Designing a minibinder against a DUF6565 domain-containing protein

A phenylalanine sits midway along a helical stretch of the target, a DUF6565 domain-containing protein from Flavobacterium, with aliphatic and positively charged side chains around it. The binder is an 81-residue minibinder that lays two helices along this stretch. All structures and binding outcomes here are computed predictions, and none comes from an experiment.

Target sequence: MAINVQKGQNKNLITKWICLLAIICFSSCQSFKKESFLNNLESFVNEVELRCENYKENDWTVADKKYNSFIEFKYPEFRSIMTAAEISKANILFGKYKALKVKARILNFKQGLNDMLEQATSFTNEIASDSTLNNK

Starting binder sequence: SREALRAAVREFFDVKRESKRFLRELLGEDDDEDEGLPDEERIARRAARLIAKEPALARLRALFRRMIRALRRVRELAAQQ

This is the structural model for those sequences.
Amino acid sequence: MAINVQKGQNKNLITKWICLLAIICFSSCQSFKKESFLNNLESFVNEVELRCENYKENDWTVADKKYNSFIEFKYPEFRSIMTAAEISKANILFGKYKALKVKARILNFKQGLNDMLEQATSFTNEIASDSTLNNK
Amino acid sequence: SREALRAAVREFFDVKRESKRFLRELLGEDDDEDEGLPDEERIARRAARLIAKEPALARLRALFRRMIRALRRVRELAAQQ
Repeated sequence: MAINVQKGQNKNLITKWICLLAIICFSSCQSFKKESFLNNLESFVNEVELRCENYKENDWTVADKKYNSFIEFKYPEFRSIMTAAEISKANILFGKYKALKVKARILNFKQGLNDMLEQATSFTNEIASDSTLNNK
Repeated sequence: SREALRAAVREFFDVKRESKRFLRELLGEDDDEDEGLPDEERIARRAARLIAKEPALARLRALFRRMIRALRRVRELAAQQ
């Protein structure tokens, strides 16, 4: 009776330690995946910042899909194990992505206007270079 | 007529000038307000200011369309001369 009770307690203790080790291993894997998410998000936003001035519509479609995978899936997956500083960093990076899209749209309009200005200058020079002597 | 052509050319350059001024206002300016802030807060404030300019993109698009129309009008009137 007493030996069986001690043996049952030892089996419960061994099971308890196995469950604790499984929890620790799972938590370490999740922490690694969280760090990978944060690093990948930062690398993605930095790449967009470097290259977005040259993005065409298709490039933005690809980038938006990747951005959505971060904000709609990865961030909610890891939010509960992130520190306040990590949450702040992720939200700053999300905001920066949105700002880069606005900046790129403005720059694309600026480039279009500059192209129009060059065409208008060329056209005006052609009109001005026409002989106006017949108009007295 | 030459007066109509001249008016169309003026309209084109007026829209050009307005569009360039508007772009300067959209892209410019408030970096000095963020001096002395930590890098993360400076980035966040700059991003917020840029995002706040998104509603103005419709006006910028409208100005671009007006520019194209003005140029087409100039070309049409010049061809009539």

In the starting model, the binder's second helix runs from target I92, past the central F109, to F123 and I127. Its first helix meets target residues including I106, K110, L117 and A120. Each candidate is made from the best design so far, which at first is the starting design.

The A78V variant is predicted to bind the target far less avidly than the starting design. Binder A78, near the end of the second helix, rests against target I127, and with valine there the binder cannot be placed reliably on the target. A branched side chain may be awkward where a methyl group fits, and valine also favors helices less than alanine does. The edit is dropped.

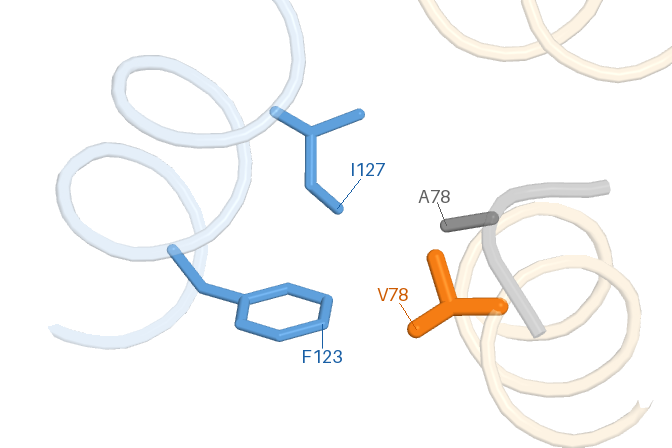
A78V beside target F123 and I127, with the old side chain in gray, the new one in orange and target residues in blue. These views use one predicted model apiece and draw its polar contacts as dashes; only those that persist from model to model count as bonds in the text.

The L23A variant's modelled grip on the target is far looser than before. Binder L23, in the first helix, lies against target K110, and the alanine variant has no dependable bound position. Lysine carries a long hydrocarbon stem beneath its charge, which leucine can plausibly cover and alanine cannot. L23 stays.

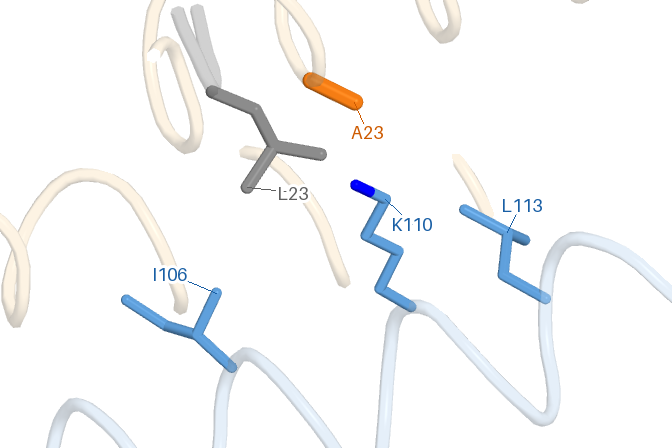
L23A with target I106, K110 and L113.

With I43F and L57A both present, the binder's hold on the target is expected to loosen greatly. In the second helix, I43 originally meets target K96, while L57 sits among target R105, I106 and F109. The variant's placement is uncertain. Removing a central leucine could leave a hollow, and the new ring could crowd its neighbors, but the effects cannot be separated. Neither edit is kept.

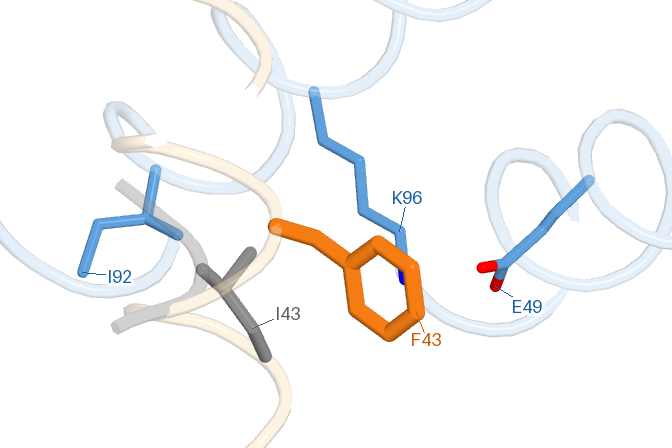
I43F laid onto the earlier design's pose, with target E49, I92 and K96.

Once E40I and E54W are made, the binder is predicted to grip far more loosely than the best design so far. Binder E40 lies against target I92, and binder E54 touches target V102 while forming a salt bridge with R105. The edits remove negative charge facing a basic stretch of the target, which may be why no convincing complex emerges. Both are discarded.

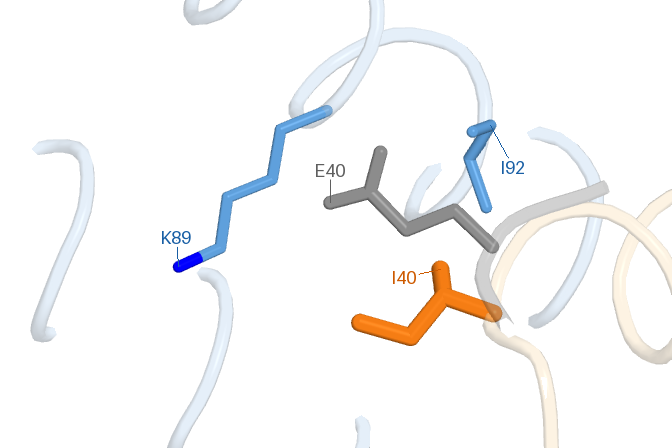
E40I superimposed on the earlier design's pose, near target K89 and I92.

Adding R2N to the binder should, by prediction, make binding about the same. Binder R2, at the start of the first helix, touches and hydrogen bonds to target N135, whereas asparagine finds no lasting partner on the target. This peripheral bond therefore seems to contribute little. The edit is not carried forward.

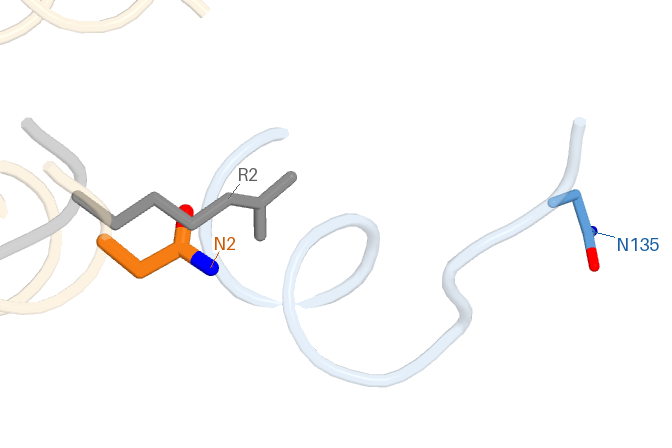
R2N next to target N135.

The computed binding call for E40A is a loss. Binder E40 reaches target I92, and with alanine in its place the bound arrangement becomes uncertain. Because this edit comes alone, it suggests that the glutamate itself is useful, perhaps for its combination of reach and charge near a lysine-rich surface. E40 is retained.

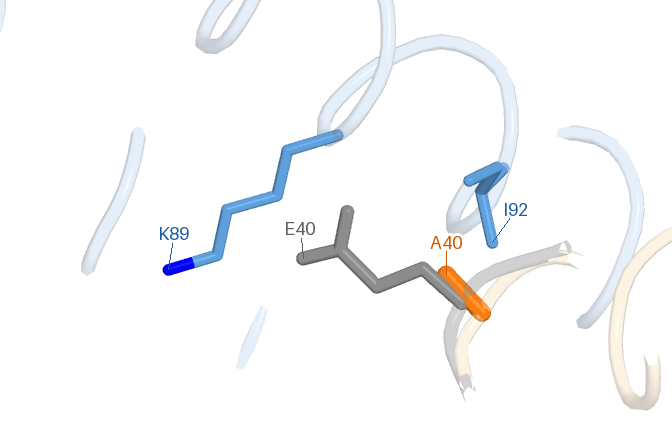
E40A with target K89 and I92.

The candidate carrying R2E and E54V is predicted to bind far less avidly than the best design so far. It replaces the binder arginine that bonds to target N135 and the glutamate that pairs with target R105, and its own contacts cannot be read reliably. Since R2N is tolerated and both candidates that alter E54 fare badly, suspicion falls on E54V, although the charge reversal at position 2 could also matter. Both edits are dropped.

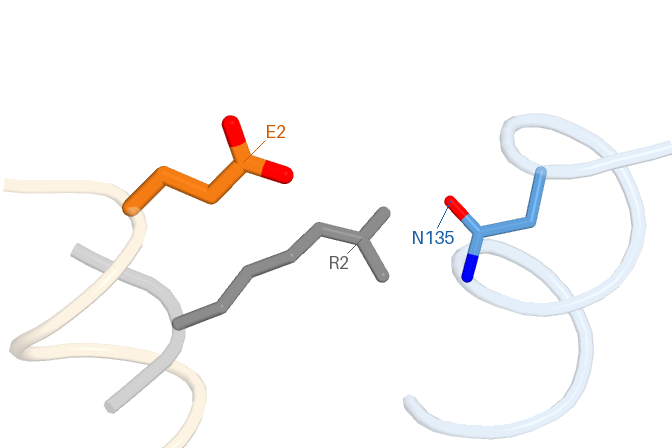
R2E beside target N135.

The L26Y variant's predicted grip is looser than before. Binder L26, in the first helix, leans on target I106, a pairing of aliphatic side chains. With tyrosine the model settles on no clear complex, possibly because a rigid, hydroxyl-tipped ring fits that spot less well. The leucine stays.

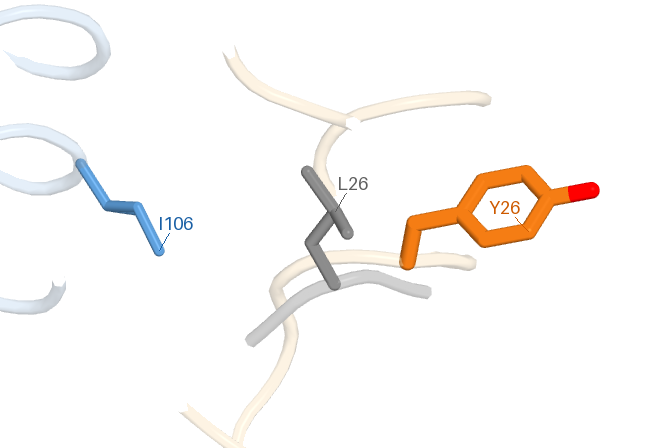
L26Y with target I106.

With I43V and R61Y in place, the binder's hold is expected to loosen. Binder I43 contacts target K96 and binder R61 lies along target F109, but the variant gives no trustworthy placement. Valine shortens the first side chain, and tyrosine swaps a flexible, charged chain for a ring. Either could be responsible, and the starting design remains the best so far.

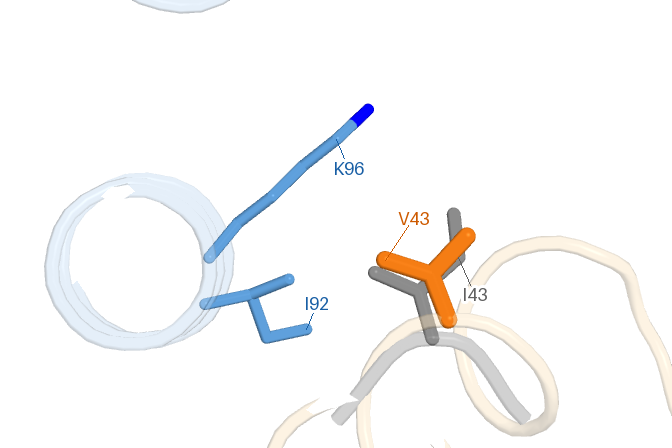
I43V near target I92 and K96.

Once K20E is made, the binder is predicted to grip the target far more tightly than the starting design does. Position 20, in the first helix, is marginal to the interface: lysine grazes target L117, and glutamate grazes L113 and L117. Elsewhere, binder L60 gains contact with target I106, and binder R2 loses its hydrogen bond to target N135. These contacts hardly explain so large a change, though a negative charge may better suit the basic site. K20E is carried forward.

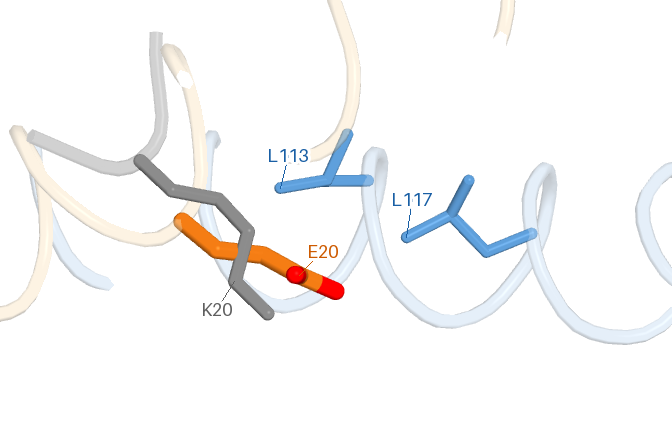
K20E with target L113 and L117.

Adding A44Y and L60W to the K20E design is expected to make binding far weaker. In the second helix, A44 only brushes target I92, while L60 nestles against target I106 and F109. Both edits introduce large aromatic rings, and the binder no longer has a well-defined position. Crowding at either site is a reasonable guess. Neither edit is adopted.

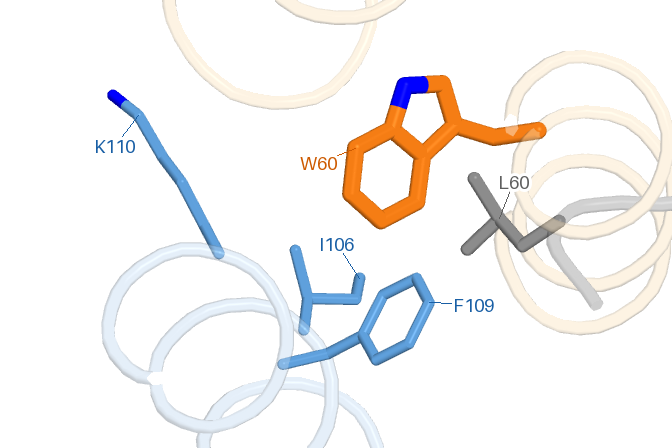
L60W among target I106, F109 and K110.

The computed call for A78V, now made on the K20E design, is a large loss. Binder A78 lightly touches target F123 and I127, and valine presses more fully against F123. Farther along, however, binder S19 loses target L113 and binder L60 loses target I106. The extra bulk may shift the binder enough to disturb the middle of the interface. Alanine is favored in both backgrounds and stays.

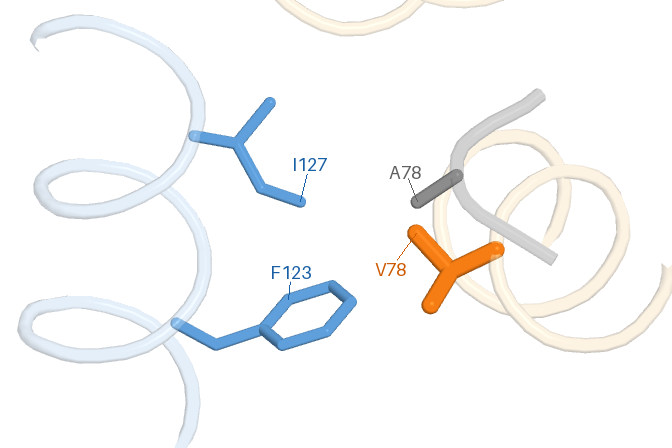
A78V with target F123 and I127.

The variant with A47N and L50Q is predicted to bind more avidly than the best design so far. In the second helix, A47 only skims target G95, K96 and A99, whereas N47 sits against them and hydrogen bonds to the backbone of target I92. Glycine's lack of a side chain probably leaves that backbone within reach. Binder Q50 keeps the leucine's contacts with target A99 and K103.

Other contacts shift as well. Binder V9 gains target T124, and binder F12 and K16 gain target T121, while binder S19, I43 and L60 lose target L113, K96 and I106, respectively. The new hydrogen bond is an appealing explanation, but the edits arrive together. Both join K20E in the best design so far.

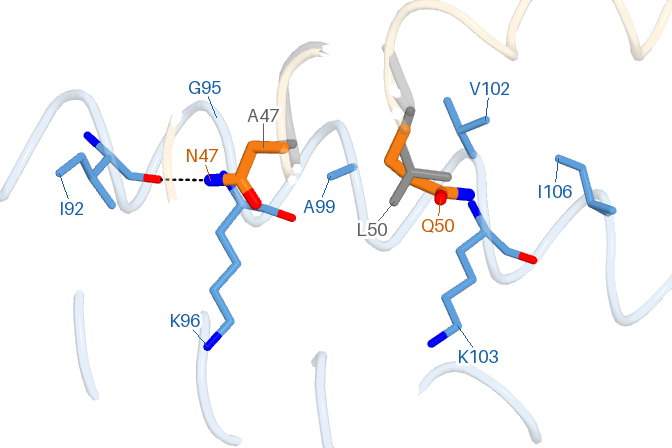
A47N and L50Q with target I92, G95, K96, A99, V102, K103 and I106.

The I43T variant's modelled grip is about as tight as before. Binder I43 by now makes only glancing contact with target I92. Threonine settles more closely against it, and binder R2 gains a hydrogen bond to the backbone of target T132. These additions bring no clear benefit, suggesting that position 43 has some latitude in this design. The edit is left out.

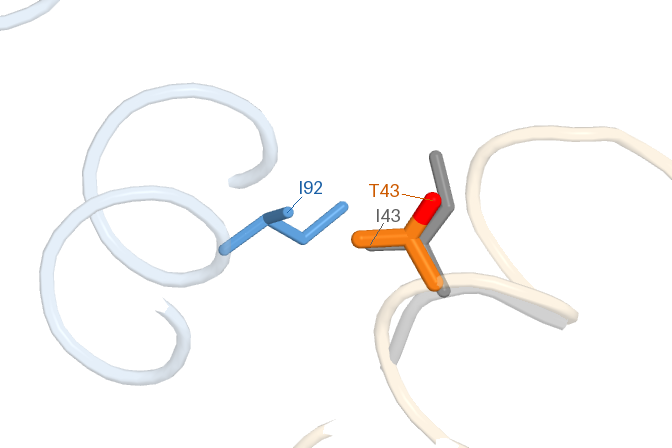
I43T beside target I92.

With F13V and Q50L present, the binder's hold is expected to stay about the same. Binder F13 lies against target T121, T124 and N125, whereas valine makes no consistent contact. The restored L50 meets target A99 and K103 just as glutamine does. Binder V9, F12 and K16 lose their contacts with target T124 or T121, while binder R61, F64 and L71 gain target F109, G112 and M116, respectively. Gains on the second helix may offset losses on the first. Neither edit is kept.

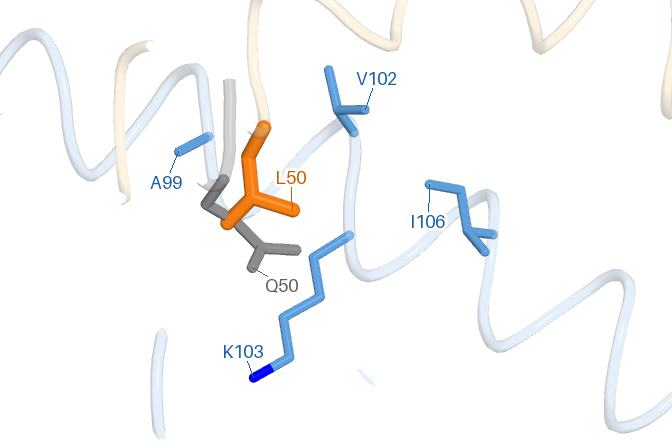
Q50L with target A99, V102, K103 and I106.

Once L23Q is made, the binder is predicted to grip more loosely than the best design so far. Leucine rests on target K110, while glutamine only skims K110, L113 and N114. Binder R61 gains target F109, but binder L27 and M67 lose target L107 and L113, and binder E40 loses a hydrogen bond to target S88. Together with L23A, this suggests that position 23 needs both bulk and a nonpolar surface. L23 is retained.

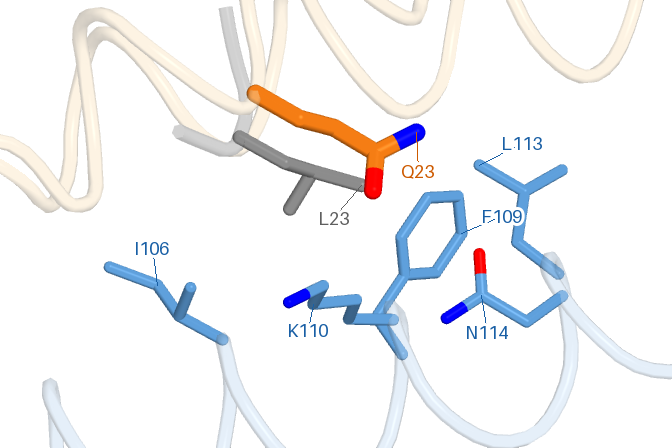
L23Q among target I106, F109, K110, L113 and N114.

Adding N47Y to the binder is expected to make binding weaker. Tyrosine still covers target G95, K96 and A99, but the hydrogen bond to the I92 backbone disappears, and binder F13 loses target T121. This single edit supports the idea that asparagine's short, hydrogen-bonding amide offers something that covering the surface does not. N47 stays.

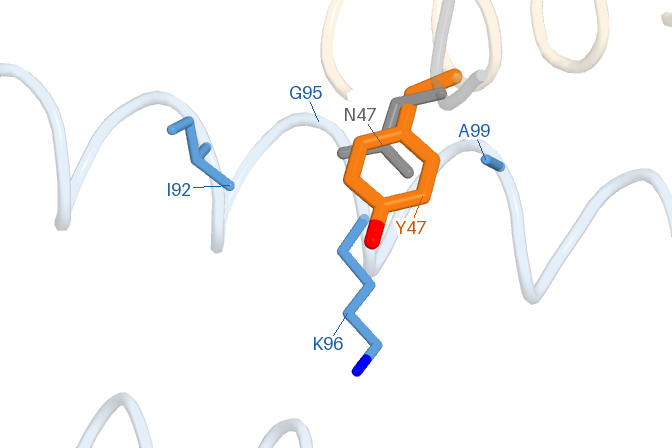
N47Y with target I92, G95, K96 and A99.

The computed binding call for I68S is a gain. Binder position 68, in the second helix, touches target M116 with either side chain. With serine, binder L57 and R61 pick up target F109 and binder L60 regains target I106, while binder V9 loses target T124 and binder F12 and F13 lose target T121. A smaller residue over M116 may let the second helix settle closer around the central phenylalanine. The edit is kept.

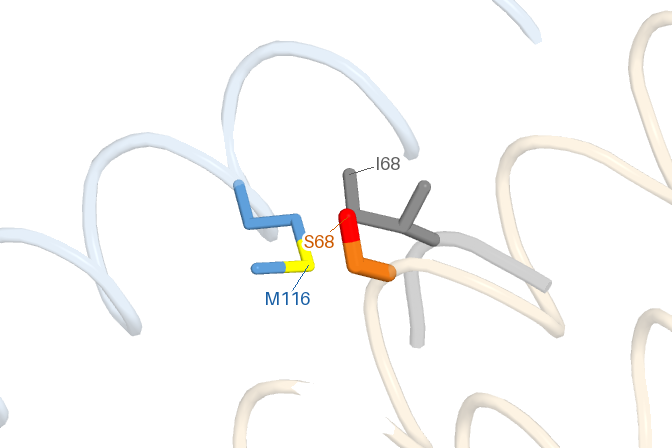
I68S beside target M116.

The best design overall carries K20E, A47N, L50Q and I68S. It is predicted to bind far better than the starting design, and its interface is modelled with confidence.

Final binder sequence: SREALRAAVREFFDVKRESERFLRELLGEDDDEDEGLPDEERIARRNARQIAKEPALARLRALFRRMSRALRRVRELAAQQ

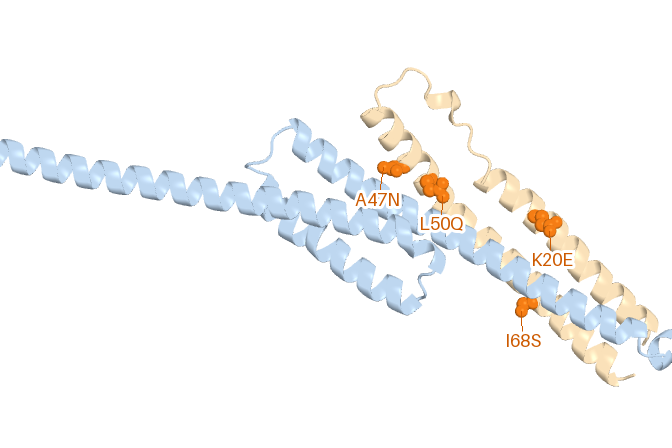
The whole final complex, with the target in pale blue, the binder in pale orange and side chains that differ from the start as orange spheres.

For this target, the predictions favor a largely nonpolar core along I106, F109, L113 and M116. Binder L26, L27, L57, L60, F64, M67 and L71 supply it, with F12 extending it to target L117 and A120, although most of these are implicated by their contacts and are not edited alone. Leucine is preferred at binder position 23, against target K110, and at 26, against target I106. Small side chains are favored at binder position 68, over target M116, and at 78, beside target F123.

Around that core, the predictions favor polar and acidic binder residues: asparagine at 47 to reach the backbone of target I92, glutamate at 40 to bond with target S88, and glutamate in place of lysine at 20. Binder E54 is probably worth keeping, though it is only changed in paired edits and its salt bridge is absent from the final model. Binder positions 2, 13, 43 and 50 appear to tolerate some substitutions. The changes to avoid are shrinking L23 or making it polar, trimming E40 to alanine, placing valine at 78, and putting tyrosine at 26 or 47. Large rings elsewhere on the second helix also call for caution, since every paired edit that introduces one is predicted to weaken binding.